Scientist: The target is a type II toxin-antitoxin system HicB family antitoxin from a Caldilineaceae bacterium.

Target sequence: MNTQPFIYQIRVQGHFGNTLSEWFAPLRVCNEPTGEAALTGLMRDQAELYGVLLKLYNLNFTLIAVQRVATTDEHN

Starting minibinder: SDNESESAEVERLVRRLFRMLLSGDFDEDEIEEILKKIVPIDPEGFERLLKMFEIMMEAFEENPDVDGEMIEFFRALLRIMRKLQ

Backbone model:
Amino acid sequence: MNTQPFIYQIRVQGHFGNTLSEWFAPLRVCNEPTGEAALTGLMRDQAELYGVLLKLYNLNFTLIAVQRVATTDEHN
Amino acid sequence: SDNESESAEVERLVRRLFRMLLSGDFDEDEIEEILKKIVPIDPEGFERLLKMFEIMMEAFEENPDVDGEMIEFFRALLRIMRKLQ
Repeated sequence: MNTQPFIYQIRVQGHFGNTLSEWFAPLRVCNEPTGEAALTGLMRDQAELYGVLLKLYNLNFTLIAVQRVATTDEHN
Repeated sequence: SDNESESAEVERLVRRLFRMLLSGDFDEDEIEEILKKIVPIDPEGFERLLKMFEIMMEAFEENPDVDGEMIEFFRALLRIMRKLQ
């Protein structure tokens, strides 16, 4: 059911510096010890998702995964 | 031609592919024309793009909200890319 707006997690090879991470706001960028990075946030439609993916491609990132994540309101 | 001009051309071509994806205005001849221009300019970028579209199709096949035209677009796109690889 019911579900909810779709939060996506996009994984890429490589890490983001602080300046570049801010360019993807409001997506949350997490650099992982594996050498990957995860961008997480709400995508309101396909155009918004594709815009993020195109931006990552133009910055020469290699995409690893895209996953829809059920919305949870665990943060106050 | 210089590298700046060629890089800008690849960006325009990739953007055009994404616009076709968003609009659903599917044209295999135009897709192949675009991809044939990218390969000689940026073969490494072509490989990254192929991998990106494979991952996108996998994610969208699991998504019940994605319509069949989108899936058919990815099938045609990947078939053409693998031919040009």

Colleague: All structures and effects on binding here are computed estimates, untested by experiment.

Scientist: Are the binder mutations Phe46Met and Phe60Leu predicted to strengthen or weaken binding?

Colleague: Predicted to weaken it. Both sit in helix 3. Position 46 only grazes target Tyr57 either way. Phe60 rests against target Leu49 and Tyr50, whereas leucine just brushes Gln46 and Tyr50, so losing the ring may loosen the fit. The start remains the best design so far.

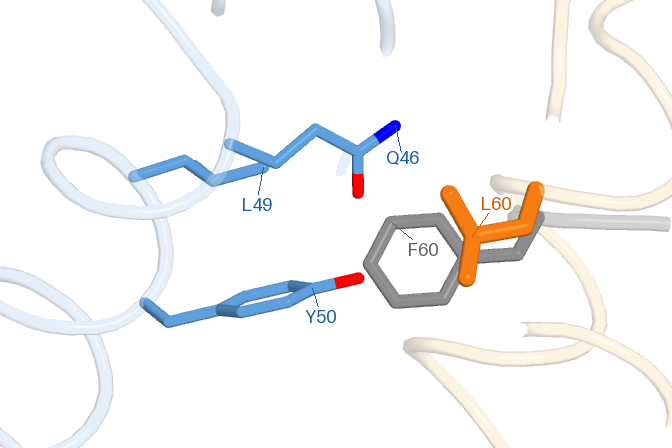
Phe60Leu near target Gln46, Leu49 and Tyr50, with the old side chain gray, the new orange and target residues blue. Only one of the repeated predictions is pictured each time, with dashes for its possible hydrogen bonds; only those that persist from model to model count as bonds in the text.

Scientist: Is Leu49Glu with Lys51Phe an upgrade?

Colleague: No, a large predicted downgrade. In helix 3, Leu49 lies against target Tyr57 and Lys51 against Thr62, but the mutant has no reliable placement. A charge beside that aromatic ring may be costly.

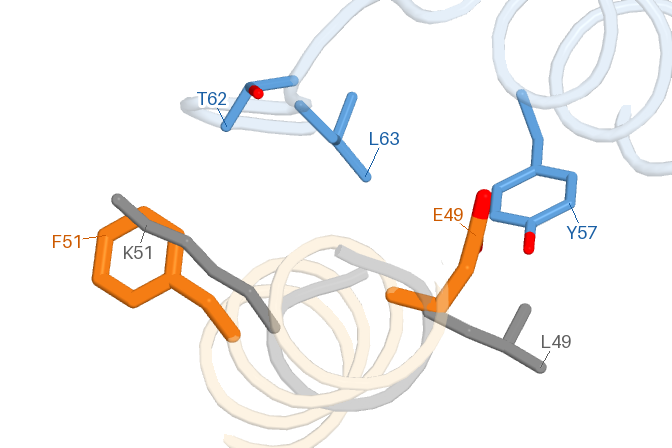
Leu49Glu and Lys51Phe, overlaid on the earlier pose, with target Tyr57, Thr62 and Leu63.

Scientist: Is binding better after Val14Ala and Phe60Met, or not?

Colleague: Not. It's predicted to be far worse, with no dependable pose. Alanine shortens Val14, helix 1's contact with target Tyr57, while methionine replaces the ring against Tyr50. Either could undermine the packing.

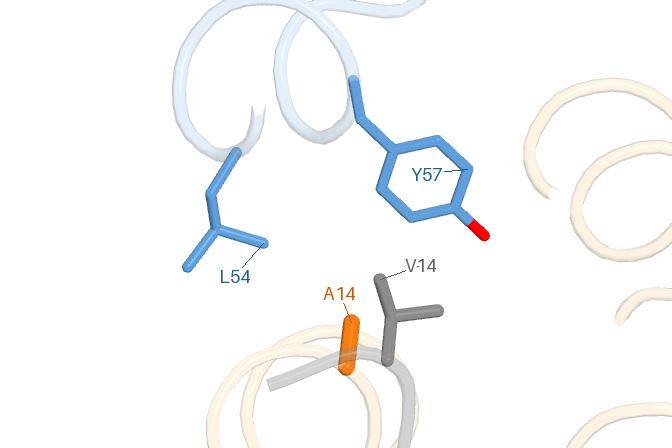
Val14Ala beside target Leu54 and Tyr57.

Scientist: Do Leu22Glu and Ile55Val strengthen or weaken binding?

Colleague: They're predicted to strengthen it, making this the best design so far. In helix 1, Glu22 keeps target Tyr50 but gives up Gln46 and Ala47. In helix 3, Val55 covers target Leu63, Ile64 and Ala65 as isoleucine does. Binder Phe18 gains target Leu53, while binder Lys51 and Phe60 lose Thr62 and Leu49, respectively. These shifts don't clearly explain the gain.

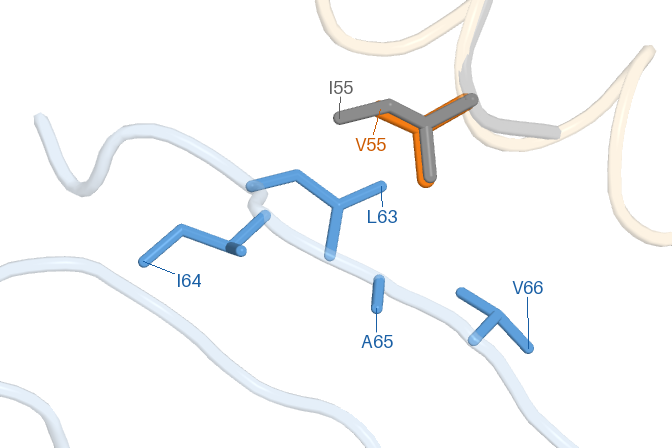
Ile55Val beside target Leu63, Ile64, Ala65 and Val66.

Scientist: Is Met56Ile with Pro64Arg an upgrade on that?

Colleague: No, a predicted downgrade. Met56 in helix 3 spans target Tyr50 and Leu53; the shorter, branched isoleucine reaches only Leu53. In the following loop, arginine loses proline's faint contact with target Arg68 and brings a like charge nearby. Both may hurt.

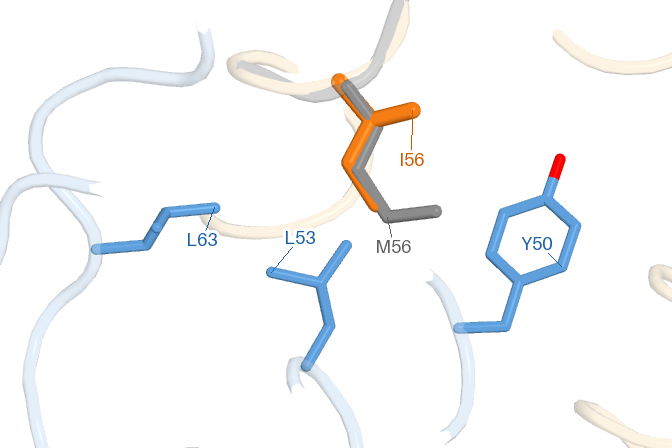
Met56Ile beside target Tyr50, Leu53 and Leu63.

Scientist: Is binding better after Leu49Lys and Ala59Ser?

Colleague: It's predicted to be much worse, with no trustworthy pose. Lysine puts a charge where leucine meets target Tyr57, and serine adds a hydroxyl where helix 3 meets target Val66. Both plausibly mismatch hydrophobic surfaces.

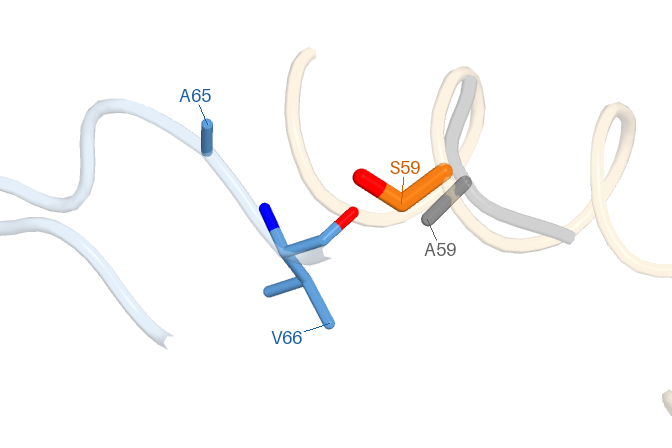
Ala59Ser, overlaid on the earlier pose, with target Ala65 and Val66.

Scientist: Would Leu49Phe and Phe60Gln strengthen or weaken it?

Colleague: They're predicted to weaken it greatly, leaving the placement uncertain. Phenylalanine stays hydrophobic but may crowd target Tyr57, and polar glutamine removes the ring against Tyr50. Their effects can't be separated.

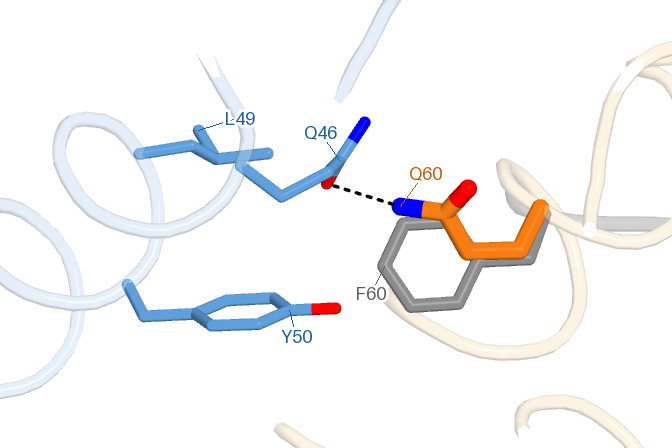
Phe60Gln near target Gln46, Leu49 and Tyr50.

Scientist: Is Met56Gln with Asp65Ser an upgrade?

Colleague: No, a steep predicted downgrade, without a convincing pose. Glutamine is about methionine's size but probably too polar for target Tyr50 and Leu53. Serine lacks the charge for the salt bridge from the binder's loop to target Arg68.

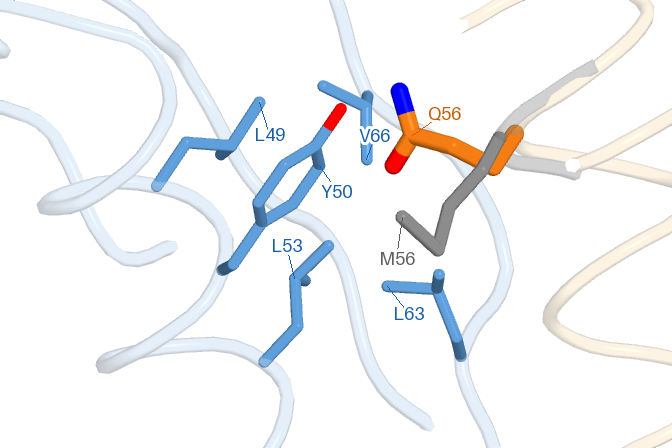
Met56Gln, overlaid on the earlier pose, with target Tyr50, Leu53 and neighbors.

Scientist: Is binding better after Phe18His and Asp65Thr, or not?

Colleague: Not. The prediction is far worse, and no pose is reliable. Phe18 in helix 1 covers target Tyr50, Leu53 and Leu54, a patch likely ill suited to histidine's polar ring. Threonine also forfeits the salt bridge to Arg68.

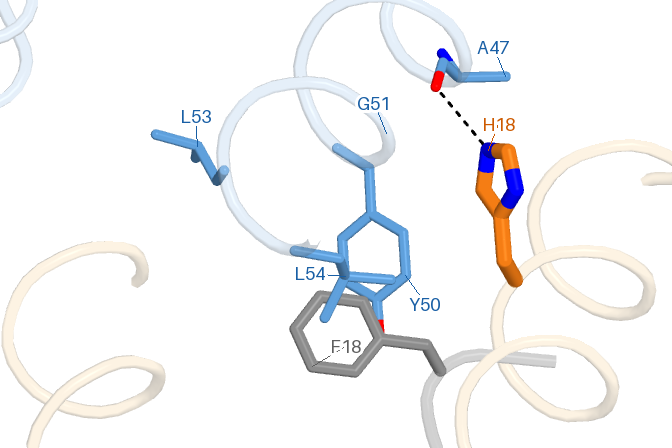
Phe18His near target Tyr50, Leu53, Leu54 and neighbors.

Scientist: Do Val66Met and Asp67Asn strengthen or weaken binding?

Colleague: They're predicted to strengthen it, and both carry forward. In the binder's loop, Val66 only skims target Gln46, while the longer methionine lies against Arg68. Position 67 has no stable contact either way, and binder Phe18 loses target Leu53. Methionine's reach is a plausible cause, though it isn't isolated.

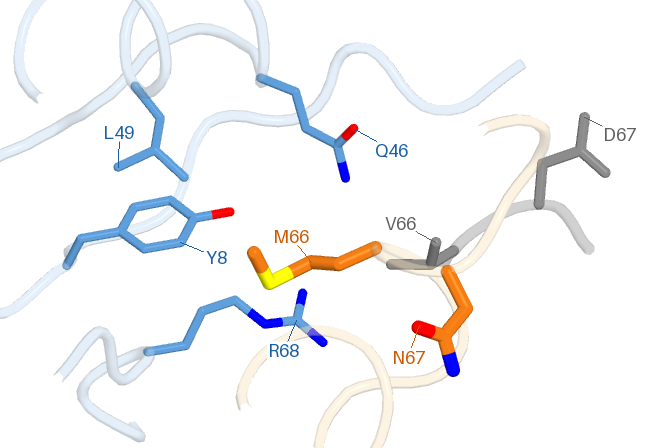
Val66Met and Asp67Asn with target Tyr8, Gln46, Leu49 and Arg68.

Scientist: Is Leu21Tyr with Leu49Gly an upgrade on the best design so far?

Colleague: No, a large predicted downgrade, with the pose unresolved. Tyrosine adds bulk where helix 1 meets target Tyr50. Glycine removes the side chain against Tyr57 and may destabilize helix 3.

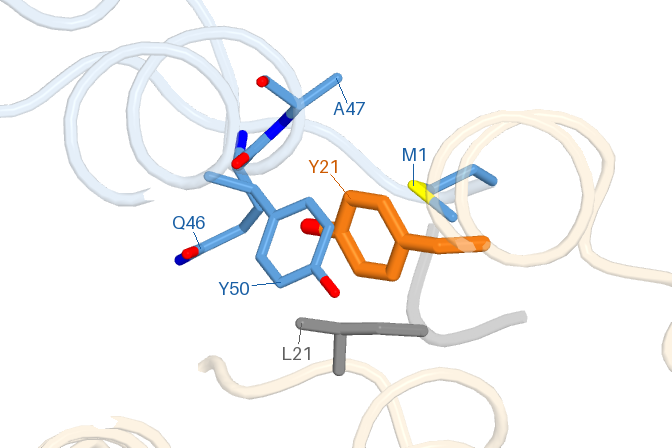
Leu21Tyr near target Met1, Gln46, Ala47 and Tyr50.

Scientist: Is binding better after Phe46Arg and Arg48Lys?

Colleague: It's predicted to be far worse, with no credible pose. Arg48 in helix 3 rests on target Tyr57 and Asn60, hydrogen bonding to Tyr57's backbone and to Asn60. Lysine keeps the charge but may not reproduce those bonds. Phe46 hardly meets the target, though a charge there could disturb the binder's fold.

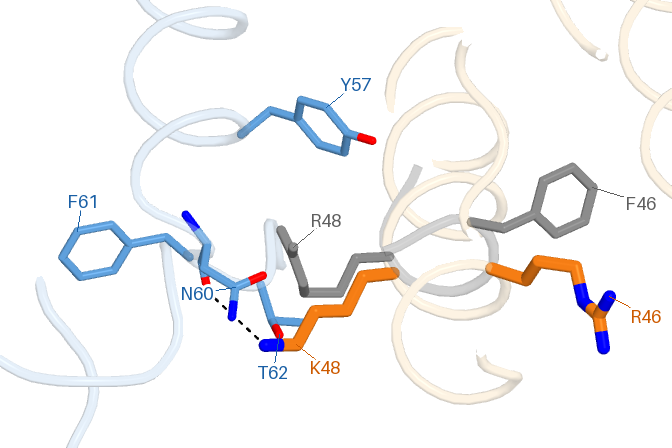
Arg48Lys and Phe46Arg with target Tyr57, Asn60, Phe61 and Thr62.

Scientist: Do Gly45Ile and Asn63Ile strengthen or weaken it?

Colleague: They're predicted to weaken it. Gly45 in helix 3 hydrogen bonds through its backbone to target Tyr57; isoleucine merely grazes that residue. In the loop, Ile63 still touches target Arg68 but loses asparagine's hydrogen bond. Binder Phe60 regains target Leu49, while binder Met52 and Met66 lose Leu53 and Arg68, respectively. The missing bonds probably matter.

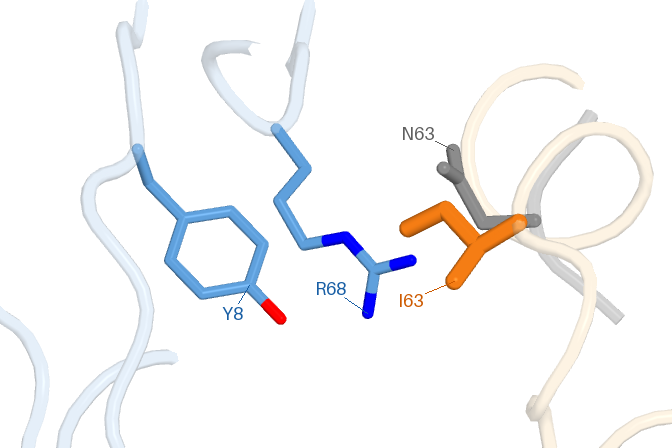
Asn63Ile beside target Tyr8 and Arg68.

Scientist: Is Arg48Tyr with Met66Leu an upgrade?

Colleague: No, a severe predicted downgrade, with no settled placement. Tyrosine is unlikely to match arginine's bonds to target Tyr57 and Asn60, and leucine may fall short of Arg68.

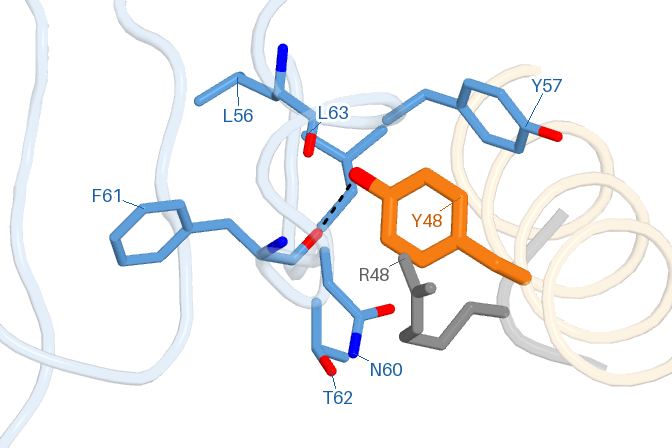
Arg48Tyr near target Tyr57, Asn60 and neighbors.

Scientist: Is binding better after Val10Ile and Ala59Leu, or not?

Colleague: Better, yes, by prediction, so this becomes the best design so far. Position 10 in helix 1 still only brushes target Tyr57. Ala59 meets just target Val66, whereas leucine also reaches Tyr8 and Gln67, suggesting it fills spare room on the strands. Binder Val55 gains target Val66 too, and binder Phe60 gains Gln46.

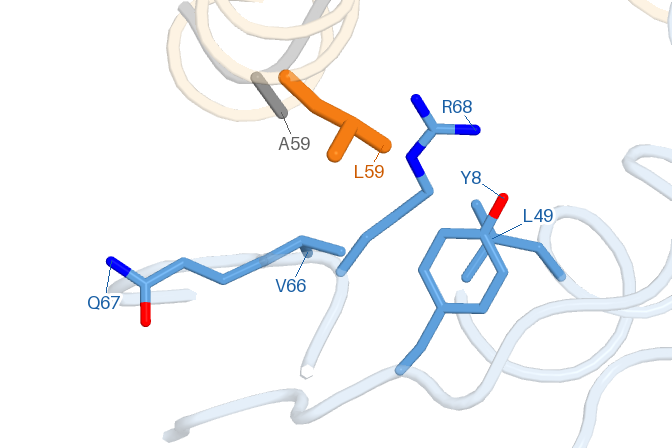
Ala59Leu near target Tyr8, Val66, Gln67 and neighbors.

Scientist: Do Arg19Asn and Met70His strengthen or weaken binding?

Colleague: Neither; predicted binding stays about the same, so they aren't kept. Position 19 in helix 1 makes no lasting contact either way. In helix 4, Met70 skims target Tyr50, and histidine adds only faint touches with Met1 and Gln46. Binder Phe60 loses Gln46. Both mutated sites seem peripheral.

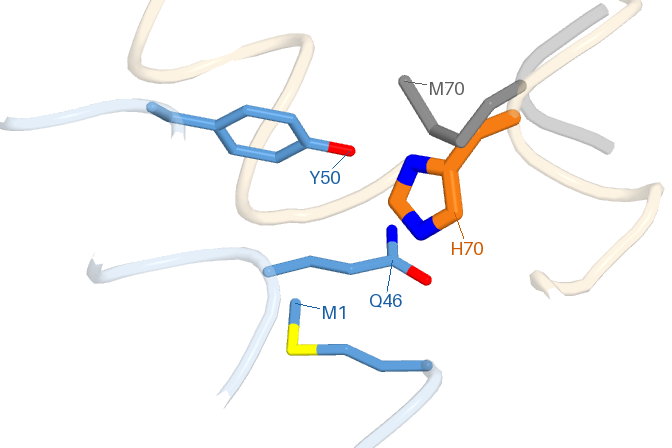
Met70His near target Met1, Gln46 and Tyr50.

Scientist: Is Phe18Leu with Glu22Lys an upgrade?

Colleague: No, a large predicted downgrade. Leu18 keeps target Tyr50 but loses Leu54, and Lys22 lets go of Tyr50. Binder Met52 loses target Tyr57, and a new backbone hydrogen bond from binder Met66 to target Gln46 apparently can't compensate for the thinner packing.

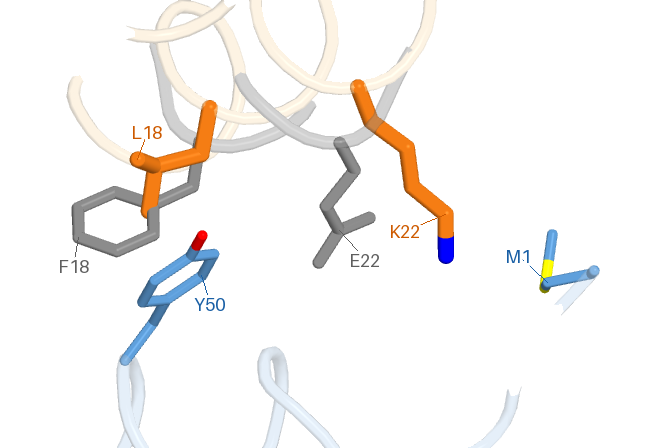
Phe18Leu and Glu22Lys with target Met1 and Tyr50, the old binder overlaid on the new pose.

Scientist: Which design is best overall?

Colleague: The one carrying Val10Ile, Leu22Glu, Ile55Val, Ala59Leu, Val66Met and Asp67Asn. Its predicted binding is far better than the start's, and its interface is modeled with confidence.

Final sequence: SDNESESAEIERLVRRLFRMLESGDFDEDEIEEILKKIVPIDPEGFERLLKMFEVMMELFEENPDMNGEMIEFFRALLRIMRKLQ

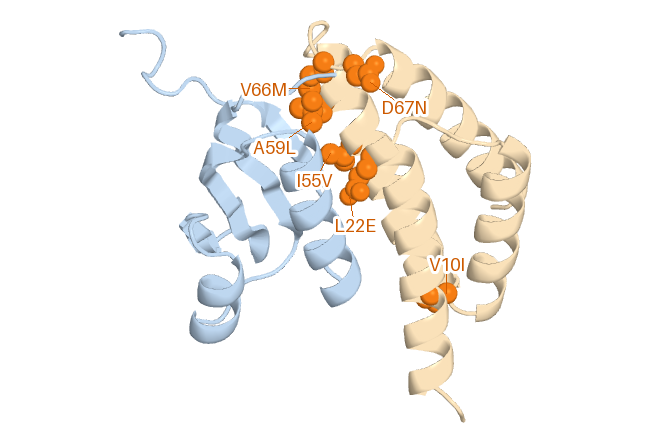
The final complex, target pale blue and binder pale orange, with side chains differing from the start as orange spheres.

Scientist: What does this target want from a binder?

Colleague: The predictions favor hydrophobic cover for the target helix bearing Tyr50, Leu53, Leu54 and Tyr57. The binder supplies rings at Phe18 and Phe60, flexible chains at Met52 and Met56, and aliphatic ones at Val14, Leu21 and Leu49. Against the target's strands, they favor compact Val55 and the longer Leu59.

They also favor polar anchors on either side. Binder Gly45 and Arg48 hydrogen bond to target Tyr57, with Arg48 also holding Asn60. At target Arg68, binder Asn63 offers a hydrogen bond, Asp65 a negative charge and Met66 a long packing chain.

Avoid adding charge or polarity to the hydrophobic center, trimming its rings, reshaping Leu49 or replacing those anchors. Since every mutant pairs two mutations, each single-position preference remains an inference.